User: A lysine in one loop of the target touches the starting nanobody through both backbone hydrogen bonds and a salt bridge. The target is the growth inhibitor PemK from Hyphomicrobiales.

Target sequence: MKRGDVVIVAAQGEHGKPRPALVVQNDLIDDVDTTLVCLITTSTEISAAFRLAVAPNASNGLVDHSHVMLDKTTMVLRRKCRAVVGRLSDAQMADVDLRLAFVLGLGG

Starting nanobody: QVQLVESGGGLVQPGGSLRLSCAASGFTLSDHAMNWVRQPPGKGLEWVSGIFRNGNIITYADSVEGRFTIIRDNDKKMVYLQMTSLKTEDTAVYYCAREPRRGFTDAPLGEGVEGQGTQVTVSS

Co-folded model of the target and the binder:
Amino acid sequence: MKRGDVVIVAAQGEHGKPRPALVVQNDLIDDVDTTLVCLITTSTEISAAFRLAVAPNASNGLVDHSHVMLDKTTMVLRRKCRAVVGRLSDAQMADVDLRLAFVLGLGG
Amino acid sequence: QVQLVESGGGLVQPGGSLRLSCAASGFTLSDHAMNWVRQPPGKGLEWVSGIFRNGNIITYADSVEGRFTIIRDNDKKMVYLQMTSLKTEDTAVYYCAREPRRGFTDAPLGEGVEGQGTQVTVSS
Repeated sequence: MKRGDVVIVAAQGEHGKPRPALVVQNDLIDDVDTTLVCLITTSTEISAAFRLAVAPNASNGLVDHSHVMLDKTTMVLRRKCRAVVGRLSDAQMADVDLRLAFVLGLGG
Repeated sequence: QVQLVESGGGLVQPGGSLRLSCAASGFTLSDHAMNWVRQPPGKGLEWVSGIFRNGNIITYADSVEGRFTIIRDNDKKMVYLQMTSLKTEDTAVYYCAREPRRGFTDAPLGEGVEGQGTQVTVSS
């Protein structure tokens, strides 16, 4: 499981429904039992500043038109990542980097 | 109109087995991921298992993994939950639930519940 992977996670404990998410933790941080993900939504409710539209394809493993919610970065247990279904392209991850930097106030 | 009809529940002893059925109508079952959810007595809904539209990805709650099997038959418009090694804590009303899309989504747990559910009671 690497940064840029699209995963299916049970983000709210074992009783919560699994949902798609994007792994955003730096791969050099690999000695902990947690990782950081951005949640993915198929909701029609859109905030353009905080969300990256992703069309489904074979490489990313998404089956529906989706948005990565860069404003919904959360910590999950690595064992709660039930499946890796694909990954985003390098170009998309560059866009993720810029939007995360904006959300976090980096580069001011 | 979307309908989901659950059946196959009953009273069993601990260690017993049951097979739950979910009959789907009013939509194309093969276009949707499906879940089983349950409501224990006096508690809220909890997620049990899920299956992608084509069956290629299957997930289970930790509490049921290794004991329950989710199965779909898109041609017969059926979803099943094969339960084995049942425990008293499995006592609940069981519902099948439709995801609005082909894969798992961030839709609320109860949104896709359409039926009355089927009661499973595990008691010695």

What surrounds that lysine?

Reply: It is Lys17, in a target loop running from Glu14 to Pro18. The site also includes the target's Arg19, Thr41, loop residues Val63 and Asp64, and strand residues Ile8, Arg82 and Val85. Numbering is sequential along each chain, with no antibody scheme. All structures and binding effects here are computed rather than measured.

User: How does D106Q change affinity for the target?

Reply: It probably lowers it. The binder's Asp106 forms a salt bridge with target Arg19 and a hydrogen bond with Thr41, resting against both. With glutamine, the model finds no reliable placement for the nanobody. Losing the charge that pairs with arginine is a plausible cause. The starting design remains the current lead.

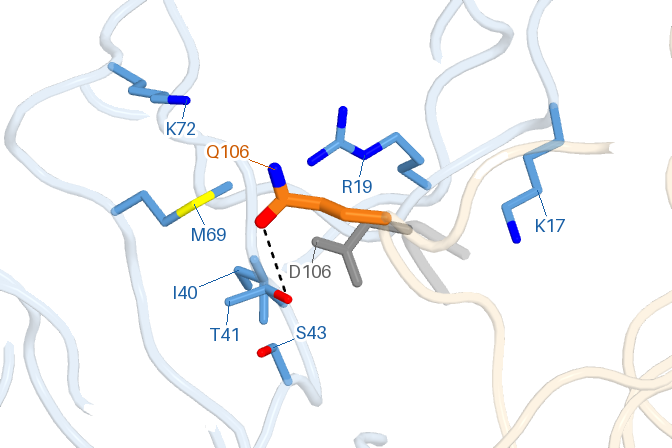
D106Q near target Arg19 and Thr41, with the old side chain gray, the new one orange and target residues blue. Here and below, any dashes link polar atoms that lie close in one sampled model; the text goes by what most predictions agree on, which may be fewer bonds.

User: Hypothetically, would A107W make this binder worse at binding or better?

Reply: Worse, by prediction. The binder's Ala107 makes a backbone hydrogen bond with target Lys17, while the tryptophan variant has no dependable pose. Such a bond needs a close approach, which a bulky ring may prevent.

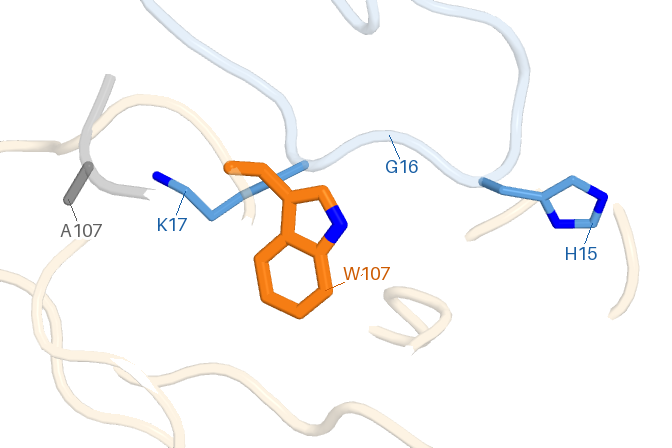
A107W laid onto the earlier design's pose, beside target His15, Gly16 and Lys17.

User: Can you tell me whether R101G improves or worsens binding?

Reply: It is predicted to improve it, and this variant becomes the current lead. The binder's Arg101 lies against target Asp64, which glycine only grazes. Meanwhile binder Thr105 settles against target Thr42, and binder Asp106 gains hydrogen bonds to that threonine, including its backbone. Removing the long side chain may let the binder's loop sit more snugly.

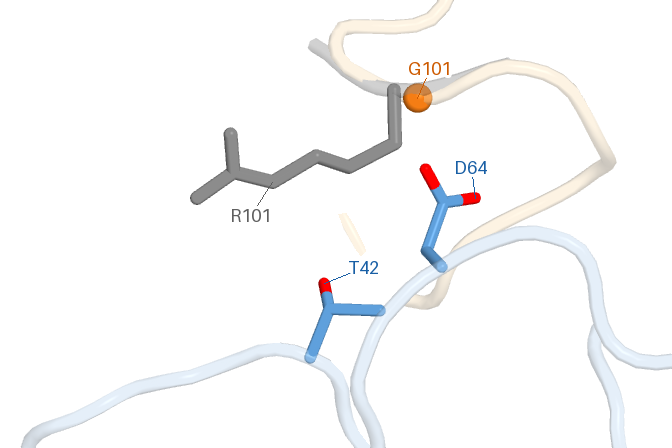
R101G with target Thr42 and Asp64.

User: What happens to binding if we go with T105I?

Reply: Predicted binding gets much weaker. The binder's Thr105 has a backbone hydrogen bond with target Lys17 and touches Thr42. Isoleucine leaves the complex without a trustworthy pose. It replaces the hydroxyl with a larger hydrocarbon group, which this polar spot may not accommodate.

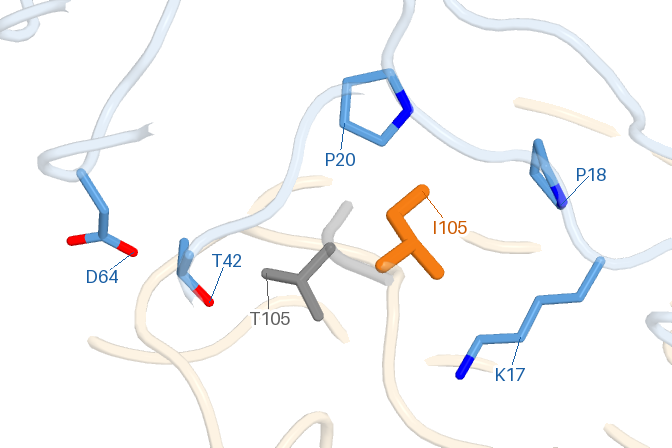
T105I among target Lys17, Pro20, Thr42 and Asp64.

User: How does F52W change affinity?

Reply: It probably raises it a great deal. The binder's Phe52 has no lasting contact with the target, whereas tryptophan reaches target Ile8, Val63 and Val85. The larger ring appears to span a gap and cover these hydrophobic side chains. The current lead now carries R101G and F52W.

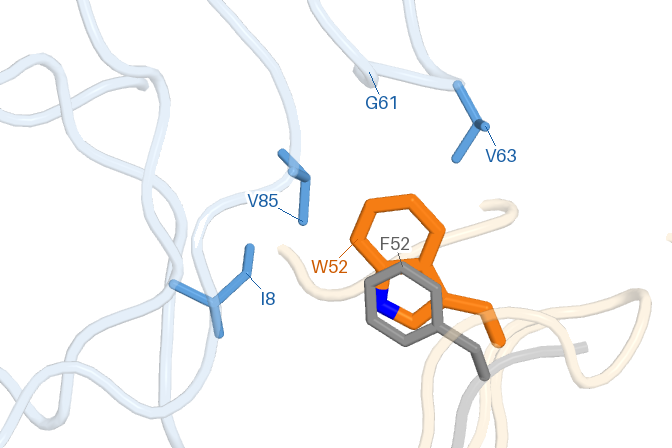
F52W with target Ile8, Val63 and Val85.

User: Would G101K make binding worse or better?

Reply: Far worse, in the prediction. Lysine presses against target Asp64, which glycine hardly reaches, and binder Gly103 loses its backbone hydrogen bond with that aspartate. A positive charge looks attractive beside an acid, but no salt bridge appears, and the side chain seems to disturb the loop.

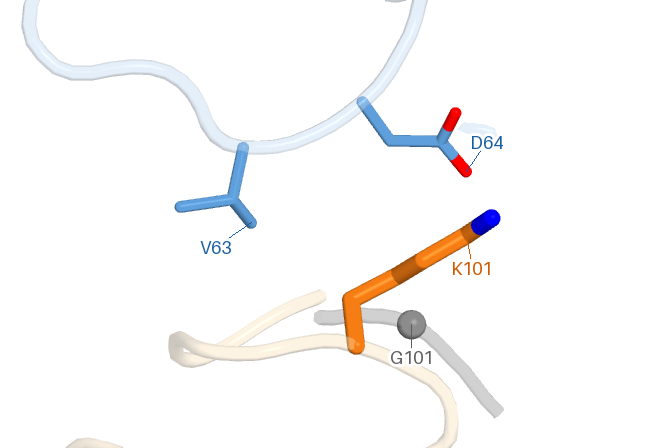
G101K beside target Val63 and Asp64.

User: Does G101Q improve or worsen binding?

Reply: It is expected to worsen it greatly, so glycine stays. Glutamine also lies against target Asp64, and a new salt bridge between binder Glu65 and target Arg82 does not compensate. Arginine, lysine and glutamine all trail glycine here, suggesting that size or backbone freedom matters more than charge.

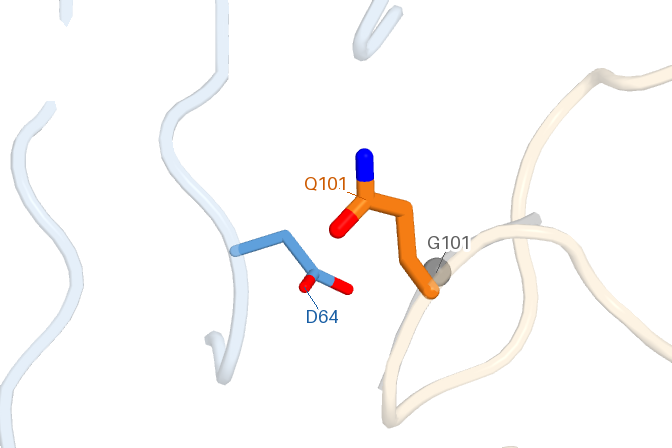
G101Q beside target Asp64.

User: What happens if the next step is R53Y?

Reply: Modelled binding improves, and R53Y joins the current lead. The binder's Arg53 has no stable target contact, while tyrosine rests on target Val63. Binder Tyr60 also gains a backbone hydrogen bond with target Arg82, although binder Trp52 loses touch with target Ile8. An aromatic ring plausibly suits the nonpolar valine better than a charged group does.

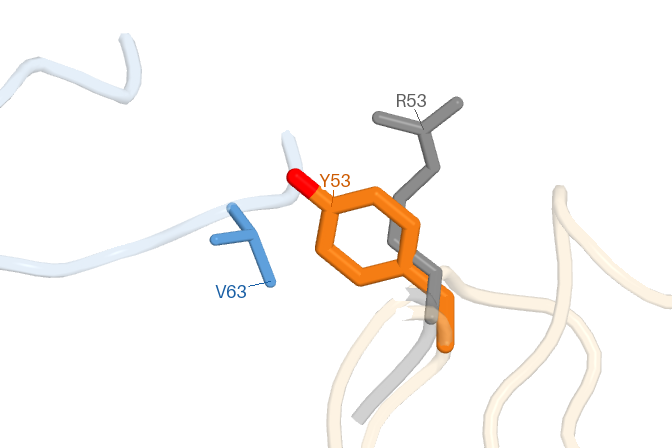
R53Y beside target Val63.

User: How does T59W change affinity for the target?

Reply: It probably lowers it. The binder's Thr59 touches target Arg82, and tryptophan extends that contact to Ile8 and Ala83. However, binder Glu46 no longer packs against target His15, nor binder Ile57 against target Val85. The ring may win its own contacts by displacing other parts of the interface.

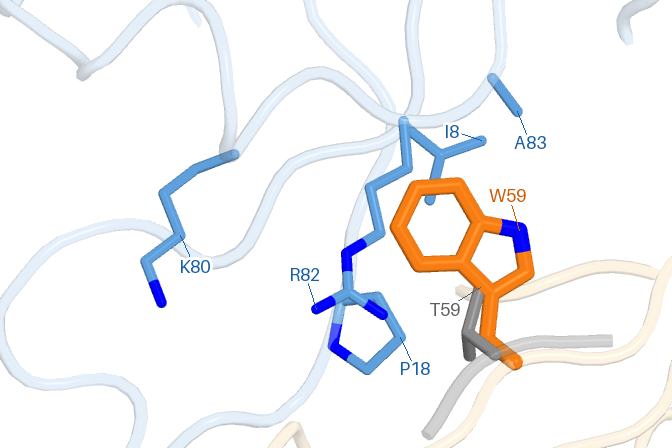
T59W with target Ile8, Arg82 and Ala83.

User: Hypothetically, would F104I make the nanobody bind worse or better?

Reply: Worse, as modelled. The binder's Phe104 sits against target Ile8 and Pro18, while isoleucine touches Lys17 instead. Both side chains are hydrophobic, so the ring's reach and flat shape are probably what suit this patch.

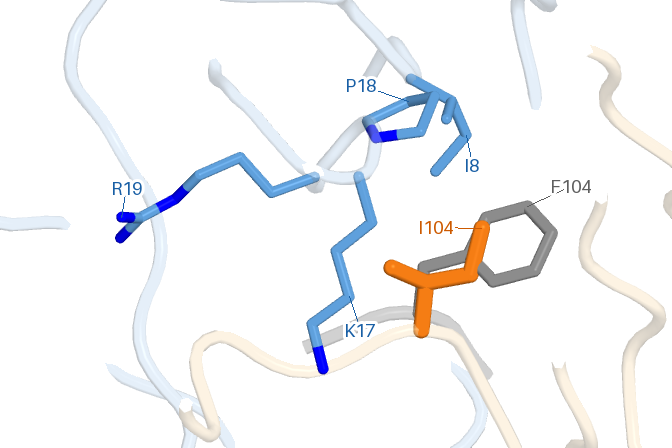
F104I with target Ile8, Lys17 and Pro18.

User: Can you tell me whether R102K improves or worsens binding?

Reply: Neither; it looks neutral in the prediction, and the current lead keeps arginine. Both residues lean on target Val63 and make a backbone hydrogen bond with Asp64, neither of which seems to need arginine's particular tip. Binder Asp106 loses its packing against target Arg19 at no evident cost.

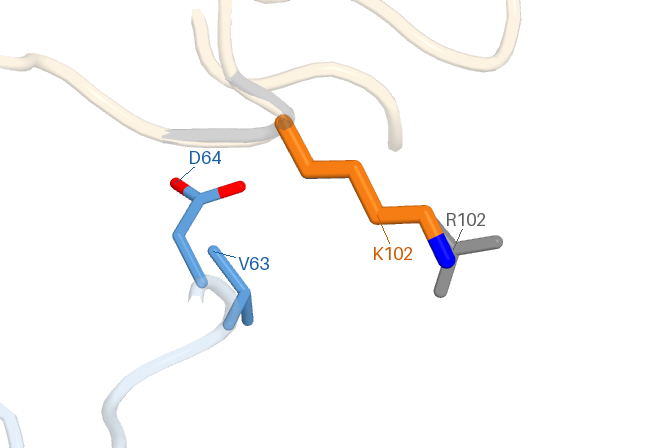
R102K beside target Val63 and Asp64.

User: What happens to binding with T105S?

Reply: Nothing really; predicted binding is roughly unchanged, and threonine stays. Serine preserves the backbone hydrogen bond with target Lys17. It keeps the hydroxyl and drops only a methyl group, which appears dispensable.

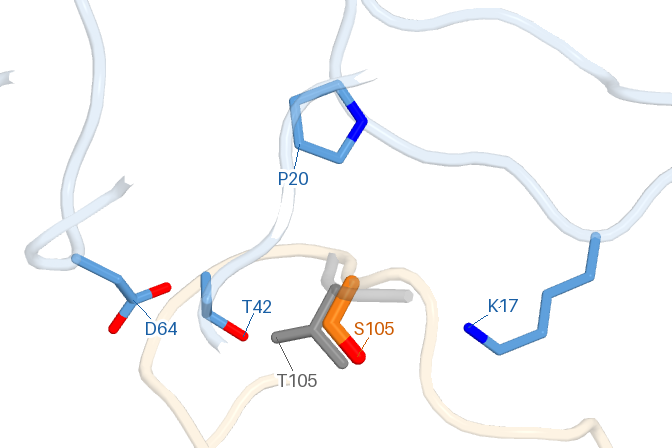
T105S with target Lys17, Pro20 and Thr42.

User: And how does T105Q change affinity?

Reply: It probably lowers it. Glutamine keeps the backbone bond with target Lys17, adds hydrogen bonds to Thr42 and Asp64, and nestles against Thr42. Yet binder Asp106 loses its bond to the backbone of target Thr42. Taken with isoleucine and serine, this suggests that a small hydroxyl-bearing residue fits best, even when a longer one makes extra bonds.

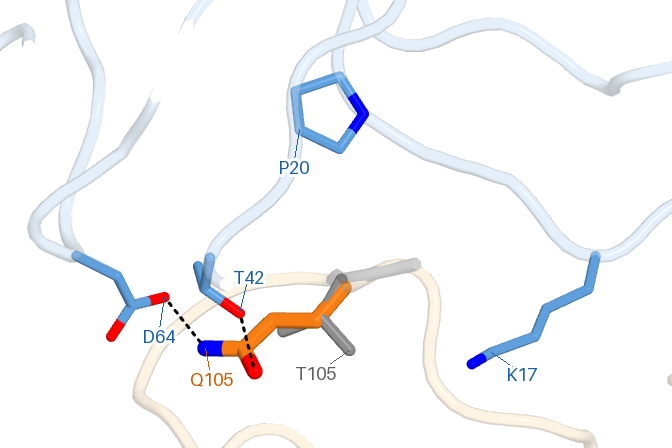
T105Q with target Lys17, Thr42 and Asp64.

User: Would G103N make this a worse binder or a better one?

Reply: Much worse, according to the prediction. The binder's Gly103 makes a backbone hydrogen bond with target Asp64, and asparagine trades it for contact with Val63. Binder Tyr53 loses its own contact with that valine, and binder Tyr60 its backbone bond with target Arg82. The loop may need glycine's flexibility, or lack room for a side chain.

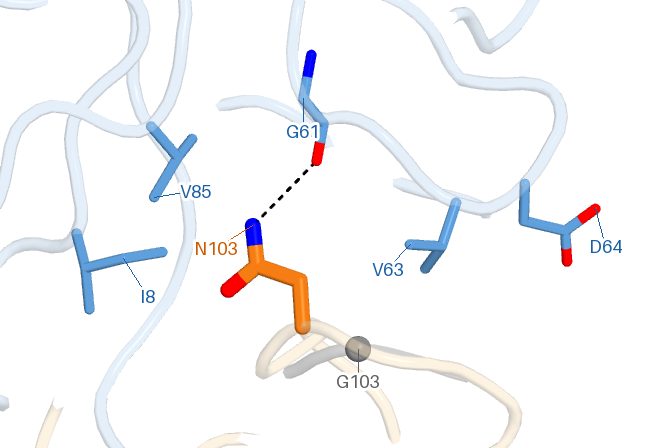
G103N among target Gly61, Val63 and Asp64.

User: Does the substitution W52V improve or worsen binding?

Reply: It worsens computed binding. The binder's Trp52 covers target Val63 and Val85, whereas valine makes no persistent contact. Packing is also lost between binder Glu46 and target His15, and between binder Phe104 and target Pro18. Like phenylalanine, valine is hydrophobic but apparently too short to reach.

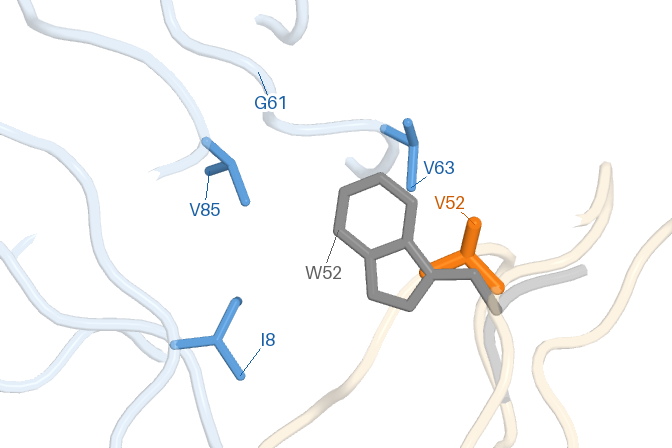
W52V with target Ile8, Val63 and Val85.

User: What happens to binding if we go with L109A?

Reply: It is expected to stay about the same, so the current lead keeps leucine. Leucine and alanine both touch target Lys17, which suggests that the extra bulk contributes little.

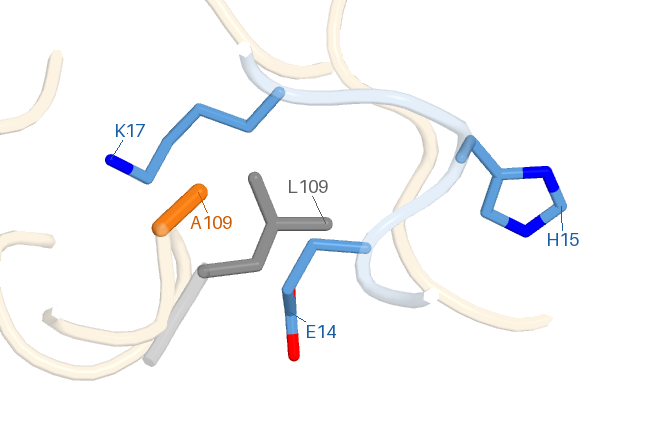
L109A near target Glu14, His15 and Lys17.

User: Which design ranks best overall?

Reply: The one carrying F52W, R53Y and R101G. It is predicted to bind far better than the start, and its interface is modelled with confidence.

Its sequence: QVQLVESGGGLVQPGGSLRLSCAASGFTLSDHAMNWVRQPPGKGLEWVSGIWYNGNIITYADSVEGRFTIIRDNDKKMVYLQMTSLKTEDTAVYYCAREPGRGFTDAPLGEGVEGQGTQVTVSS

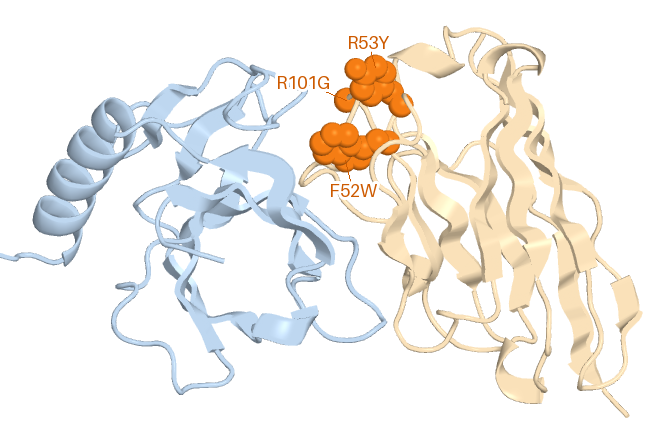
The whole final complex, with the target pale blue, the binder pale orange and the side chains that differ from the start as orange spheres.

User: What does this target want from a binder?

Reply: The predictions favor aromatic rings on its hydrophobic surface: binder Trp52 over target Val63 and Val85, binder Tyr53 on target Val63, and binder Phe104 against target Ile8 and Pro18. They also favor aspartate at binder position 106, pairing with target Arg19 and hydrogen bonding to Thr41 and Thr42.

Around the backbone bonds to target Lys17 and Asp64, small binder residues fare best: glycine at 101 and 103, threonine or serine at 105, and alanine at 107. The binder tolerates lysine at 102 and alanine at 109.

The predictions argue against swapping the binder's rings at 52 and 104 for smaller side chains, neutralizing 106, or adding bulk at 59, 101, 103, 105 or 107. At several of those positions, a larger side chain gains contacts of its own while others are lost elsewhere in the interface.